Target, 7,8-dihydroneopterin aldolase from Alteromonadaceae: MTSPIAHSDRVLIRNLQLDVLIGVYDFERLAPQRVIFEVDLHTDCRPAGLSDNVVDAVNYAQVTDVITKISVASEYQLLEALAEDVATQVLAQFSTVSCIDITIHKPDIMPNDVKVAIAISRTRAAQY

Starting binder, a nanobody (VHH): QVQLQESGGGLEQAGDSLRLSCAASGLTSNIIVAGWFRQAPGKEREFVAYIFWSSGRAYYTNSVKGRFTISRDNAKNTVYLQMNSLKPEDTAVYYCARLVFGRSSFSWEDGAYWGQGTQVTVSS

Predicted structure:
């Protein structure tokens, strides 16, 4: 049984800090730099809430591990490319996630404490 | 009109410590990163460490992790490299460099200001 479309439940991942090879500057190709992920996993939380059984939930520890493995192994120049890869892989591996929202921050790069980030949202295409 | 001046190089024994300094004139607020590079005789210049000026977060090449520490002092417009547990393979000319916003290049070669270098020699 699903709710009317007005809203959906989410599993939240916040403050996931990783050292990732990212960016176009020469210094950025020399060593990883800190990025911070914020992720919303859209999923119906009612089955897990009713059963109290982890098999009915999105396993946020496994999602976190997937994001970490993709990111640490990657050599993308753009945050958008990293975010796209993460979105694709998470939606492919976690079938009960209907939509993923990803924000990736580069907190160290800008002068005067300016913070920059990108944000994307990707919805699972309807299966036919 | 930006000038970088390294100091603190010298001759040391393996296991000793040494601190390099790099003072800059003309740079105040647009620094992205400051870094140290080194070049041994007959070899290409290699990355040692860099520090984000805004956050102070630092990154190192694998061979110096745990032994070297980069830091910066905003008030003195100076970058330091603390070199502990020195090894003969650390022998090189050490160069400081800075990348700033407002230059058109993403590369150290074309976009950075460089110091003249300071010799570090570590005997076994």
């Amino acid at each position: 049984m699903t709710s009317p479309i007005a809203h959906s439940d989410r599993v939240l991942i916040r403050n996931l800090q990783l050292d990732v090879l990212i960016g176009v500057y020469d210094f950025e190709r020399l060593a990883p730099q800190r990025v911070i992920f914020e992720v919303d996993l859209h999923t119906d939380c009612r089955p897990a809430g009713l059963s109290d059984n982890v098999v009915d939930a999105v396993n946020y520890a496994q999602v976190t591990d997937v994001i970490t493995k993709i990111s640490v192994a990657s050599e993308y120049q753009l945050l958008e490319a990293l975010a796209e890869d993460v979105a694709t892989q998470v939606l492919a591996q976690f079938s009960t996630v209907s939509c993923i929202d990803i924000t990736i921050h580069k907190p160290d790069i800008m002068p005067n404490d300016v913070k920059v980030a990108i944000a994307i949202s990707r919805t699972r295409a309807a299966q036919y | 009109q930006v000038q970088l001046q390294e100091s603190g190089g010298g001759l040391e024994q393996a296991g000793d410590s040494l601190r390099l300094s790099c003072a800059a004139s003309g740079l105040t607020s647009n620094i992205i990163v400051a870094g140290w590079f080194r070049q041994a005789p007959g070899k290409e210049r290699e990355f040692v460490a860099y520090i984000f000026w805004s956050s102070g977060r630092a990154y190192y090449t694998n061979s110096v992790k745990g032994r070297f520490t980069i830091s910066r002092d905003n008030a003195k417009n100076t970058v330091y490299l603390q070199m502990n547990s020195l090894k003969p393979e650390d022998t090189a000319v050490y160069y400081c460099a800075r990348l700033v916003f407002g230059r058109s290049s993403f590369s150290w070669e074309d976009g950075a200001y460089w110091g003249q270098g300071t010799q570090v020699t570590v005997s076994s």

The site combines a stretch of the target from D19 to R34, including helical D26, F27 and L30, with a loop running from D108 to D113. Residues are numbered sequentially along each chain, without an antibody numbering scheme. Every structure and outcome here is predicted by computation, and none is measured. Each mutant is made from and compared with the parent sequence, meaning the best design so far.

## Y50S, R57K and F101L

Binder Y50 touches target F27 and A31, R57 forms a salt bridge with target D19 beside R34 and D108, and F101 rests on target M110 and P111. What happens when all three are replaced?

The calculation disfavors the mutant, and the parent sequence stays. No reliable binding geometry emerges. Losing two aromatic rings and the guanidinium group may remove too much support, but the replacements cannot be judged separately.

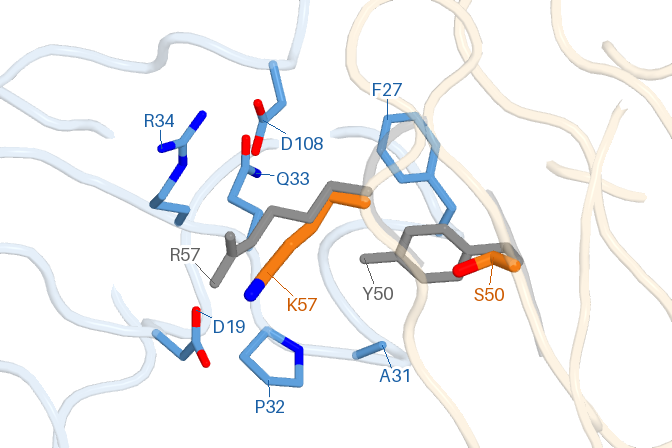
Binder replacements R57K and Y50S near target D19, F27, A31, R34 and D108, with old side chains gray, new ones orange and target residues blue. The close-ups each come from a single predicted structure, whose polar contacts are dashed; the text goes by what most predictions agree on, which may be fewer bonds.

## L99F

In CDR3, binder L99 lies against target F27. How does phenylalanine compare?

It is expected to enhance affinity, and L99F enters the parent sequence. F99 reaches target Y25 as well as F27, so a broad ring probably covers this aromatic patch better. The gain comes despite binder S54 losing a hydrogen bond to the target M110 backbone and binder E109 approaching the like-charged target D26.

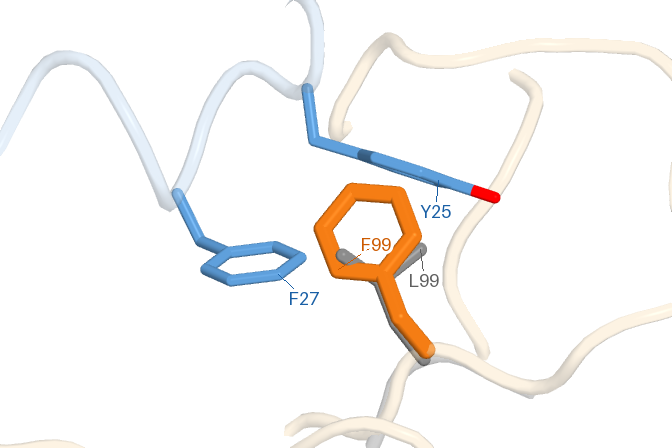
Binder L99F beside target Y25 and F27.

## V33I

Binder V33, in CDR1, also touches target F27. What does one more carbon do?

The predicted effect is positive, so V33I is carried forward. I33 still meets target F27, and binder S54 regains its bond to the target M110 backbone. Isoleucine may fill the space more snugly while keeping valine's branched shape.

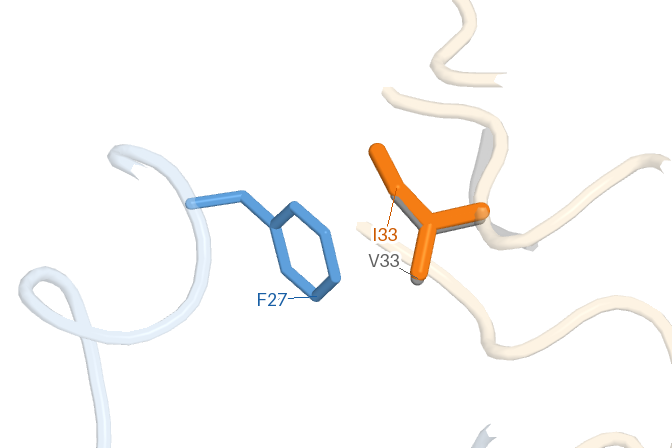
Binder V33I beside target F27.

## F99P

Binder F99 contacts target Y25 and F27. What follows from putting proline here?

This mutant is strongly disfavored by the calculation and is dropped. The model cannot place the binder with confidence. Proline lacks the reach of leucine or phenylalanine, and its constrained backbone may also distort CDR3.

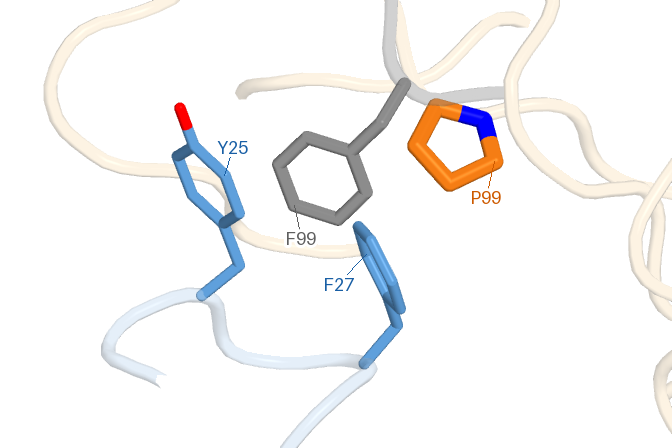
Binder F99P with target Y25 and F27.

## I33P

Binder I33 sits against target F27. How does proline fare at this position?

It is expected to reduce affinity, and isoleucine stays. P33 still touches target F27, but binder S54 loses its bond to the target M110 backbone and binder F101 leaves target I109. These indirect losses suggest a shift in how the loops sit.

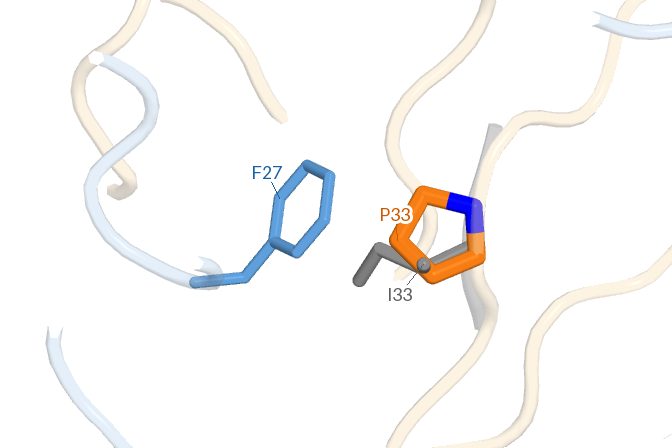
Binder I33P next to target F27.

## F101Q

Binder F101, in CDR3, covers target I109, M110 and P111. What if it becomes a polar glutamine?

The calculation favors F101Q, which joins the parent sequence. Q101 touches only target P111, and the bond from binder S54 to target M110 disappears, but binder N30 gains a hydrogen bond to target N112. The slimmer side chain may let CDR1 settle against this target loop.

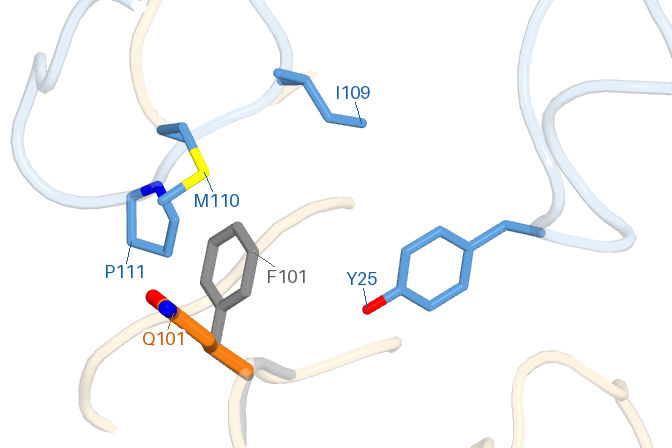
Binder F101Q near target I109, M110 and P111.

## F52Y

In CDR2, binder F52 nestles among target F27, Q33, D108 and I109. Does adding a hydroxyl matter?

Predicted affinity is essentially unchanged, and F52 is retained. Y52 keeps the same neighbors, while binder Y50 gains a hydrogen bond to the target F27 backbone without evident benefit. The ring common to both residues probably does the work.

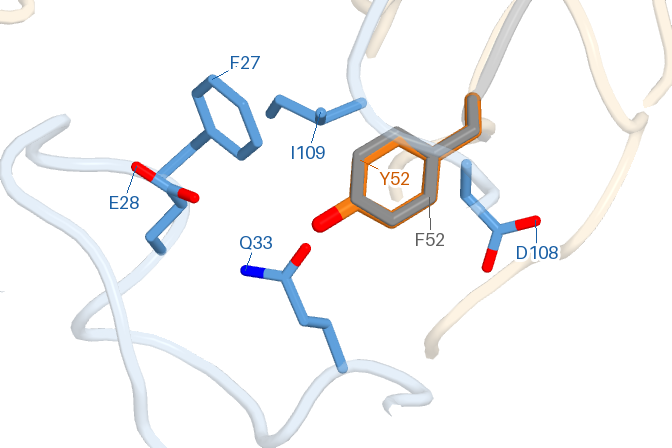
Binder F52Y among target F27, Q33, D108 and I109.

## Y50A

Binder Y50, also in CDR2, now touches just target F27. What is the effect of trimming it to alanine?

The predicted effect is strongly negative, so tyrosine remains. A50 has no lasting contact with the target, and binder I32 loses target Y25. The tyrosine ring likely helps enclose target F27 and position the neighboring binder residues.

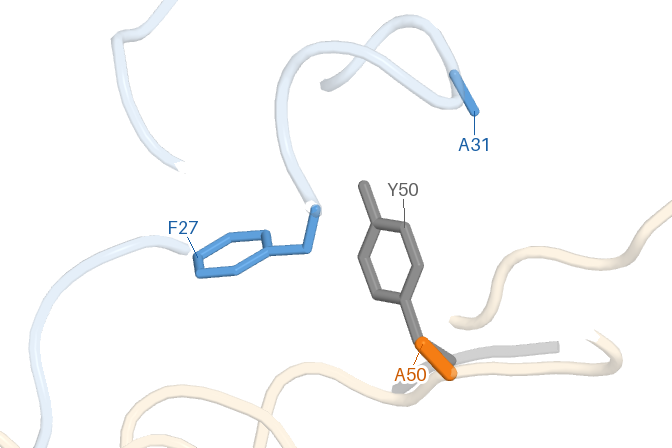
Binder Y50A near target F27 and A31.

## Y59A

Binder Y59, in CDR2, lies along target A31, P32 and Q33 and hydrogen-bonds to the target R34 backbone. How does alanine fare here?

Y59A is expected to enhance affinity and is adopted. A59 only grazes target A31, while binder framework residue F37 regains contact with target L30. Removing the ring may let the framework sit closer, though the contacts do not fully explain the gain.

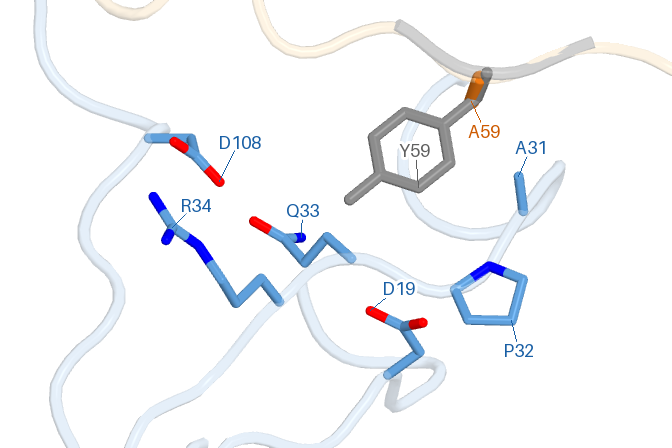
Binder Y59A alongside target A31, P32, Q33 and R34.

## N30S, F52L and S54K

Binder N30 and S54 both touch target P111, hydrogen-bonding to target N112 and the D113 backbone respectively. Binder F52 contacts target F27, Q33, D108 and I109. What comes of changing them together?

The calculation strongly disfavors the combination, and it is discarded. S30 keeps the old contacts, and K54 forms a salt bridge with target D113 and bonds to the backbone of target P107 and V114. However, L52 merely brushes the target, and binder S55 loses its bond to target D108. Weaker packing plausibly outweighs the new polar contacts, though no single replacement is isolated.

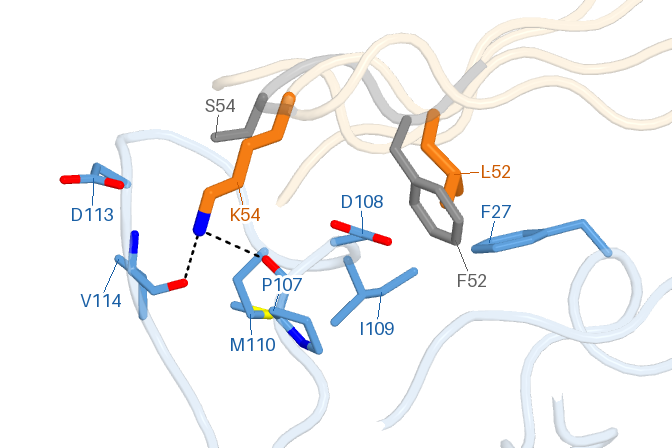
Binder S54K and F52L near target F27, P107, D108, I109, D113 and V114.

## F106M, W108F and E109G

In CDR3, binder F106 touches target V24 and Y25, and W108 touches target D26, F27 and L30. Both hydrogen-bond to target D26 through their backbones, while binder E109 sits near its negative charge. How does this triple mutant compare?

Its predicted effect is positive, and all three replacements pass into the parent sequence. M106 and F108 preserve the packing and hydrogen bonds, while G109 makes no persistent contact. Relief of charge repulsion is a plausible reason, but the credit belongs to the set.

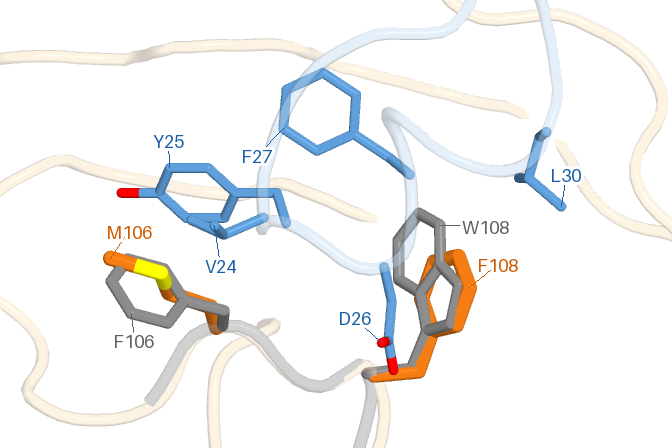
Binder W108F and F106M against target V24, Y25, D26, F27 and L30.

## S54Y

Binder S54 touches target P111 and hydrogen-bonds to the target D113 backbone. What does a tyrosine do there?

The replacement is expected to reduce affinity, so serine is kept. Y54 leans on target N112 and D113 without that hydrogen bond. Binder N30 loses its bond to target N112, and binder I32 leaves target P111, suggesting that the ring pushes the target loop away from CDR1.

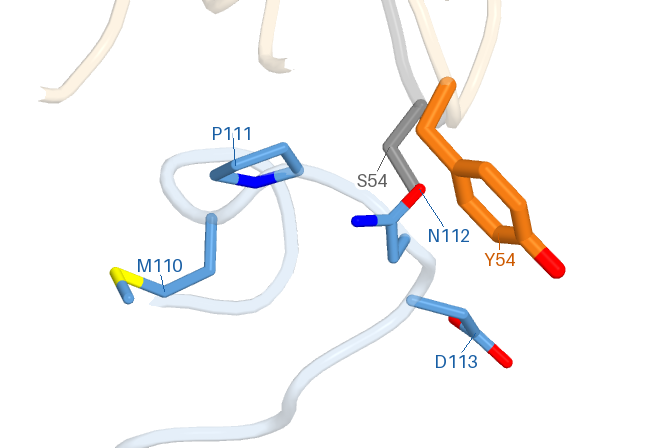
Binder S54Y by target P111, N112 and D113.

## I32T, I33V and F99D

Binder I32 spans target Y25, F27, I109 and P111, binder I33 meets target F27, and binder F99 meets target Y25 and F27. What results from these three replacements?

The predicted effect is large and negative, and the parent sequence stands. T32 retains only target P111, V33 still touches target F27, and D99 hardly reaches it. Binder F108 also loses its backbone bond to target D26. Polar groups probably suit this aromatic patch poorly, although each replacement's share is unknown.

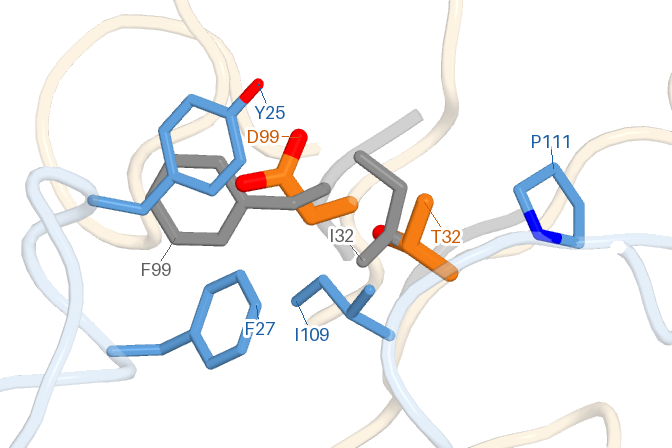
Binder I32T and F99D near target Y25, F27, I109 and P111.

## Y50W, R57N and M106S

Binder Y50 touches target F27, R57 pairs with target D19, and M106 lies on target V24 and Y25 with a backbone bond to D26. How does the calculation treat this combination?

It is strongly disfavored and is not kept. W50 spreads over target F27, L30 and A31, and N57 hydrogen-bonds to target D108, but the salt bridge is gone and S106 loses steady contact. Those losses could explain the result, as could crowding by tryptophan.

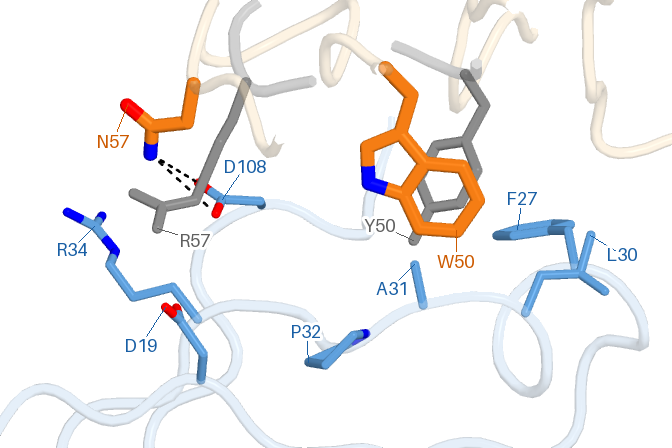
Binder Y50W and R57N near target D19, F27, L30, A31, R34 and D108.

## F108Y

Binder F108 rests on target D26, F27 and L30, and its backbone hydrogen-bonds to D26. What does a hydroxyl change here?

F108Y is expected to reduce affinity, so phenylalanine stays. Y108 loses target F27 and the hydrogen bond, and binder N30 and I32 slip off target P111. Since tryptophan and phenylalanine both keep that bond, the hydroxyl seems a likelier cause than size.

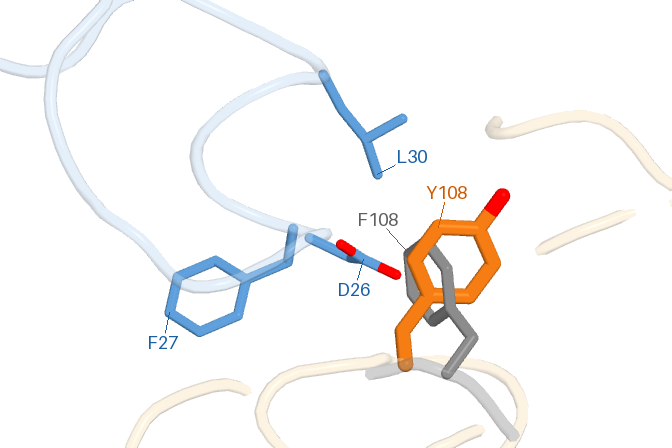
Binder F108Y with target D26, F27 and L30.

## What this target wants from a binder

The best design carries V33I, Y59A, L99F, F101Q, F106M, W108F and E109G. The calculation favors it by a wide margin over the start and models its interface with confidence.

Its sequence: QVQLQESGGGLEQAGDSLRLSCAASGLTSNIIIAGWFRQAPGKEREFVAYIFWSSGRAAYTNSVKGRFTISRDNAKNTVYLQMNSLKPEDTAVYYCARFVQGRSSMSFGDGAYWGQGTQVTVSS

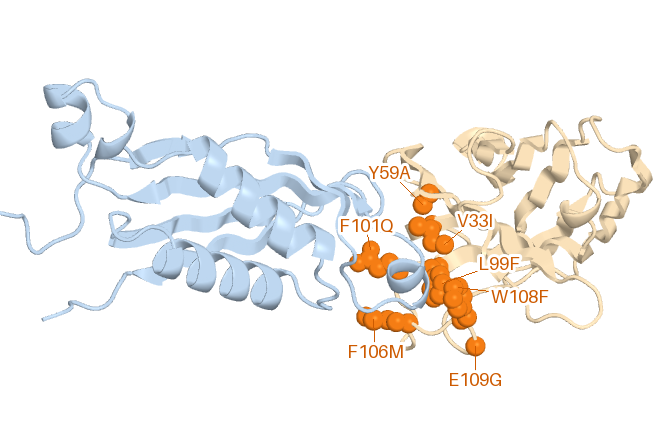
The final complex, with the target pale blue, the binder pale orange and side chains that differ from the start as orange spheres.

Above all, the predictions favor enclosing target F27 and neighboring Y25 in hydrophobic side chains: isoleucine at binder positions 32 and 33, tyrosine at 50, phenylalanine or tyrosine at 52, and phenylalanine at 99. Binder M106 and F108 extend this packing to target V24 and L30 while their backbones hold target D26.

Around that core, the favored design uses modest polar side chains, binder N30, S54, S55 and Q101, against the target's D108 to D113 loop, and keeps binder R57 paired with target D19. Alanine is preferred to tyrosine at binder position 59.

The predictions argue against proline at binder positions 33 and 99, alanine at 50, and tyrosine at 54 or 108. Less certainly, because the evidence comes from combined replacements, they discourage polar residues in the hydrophobic core and an acidic side chain near target D26.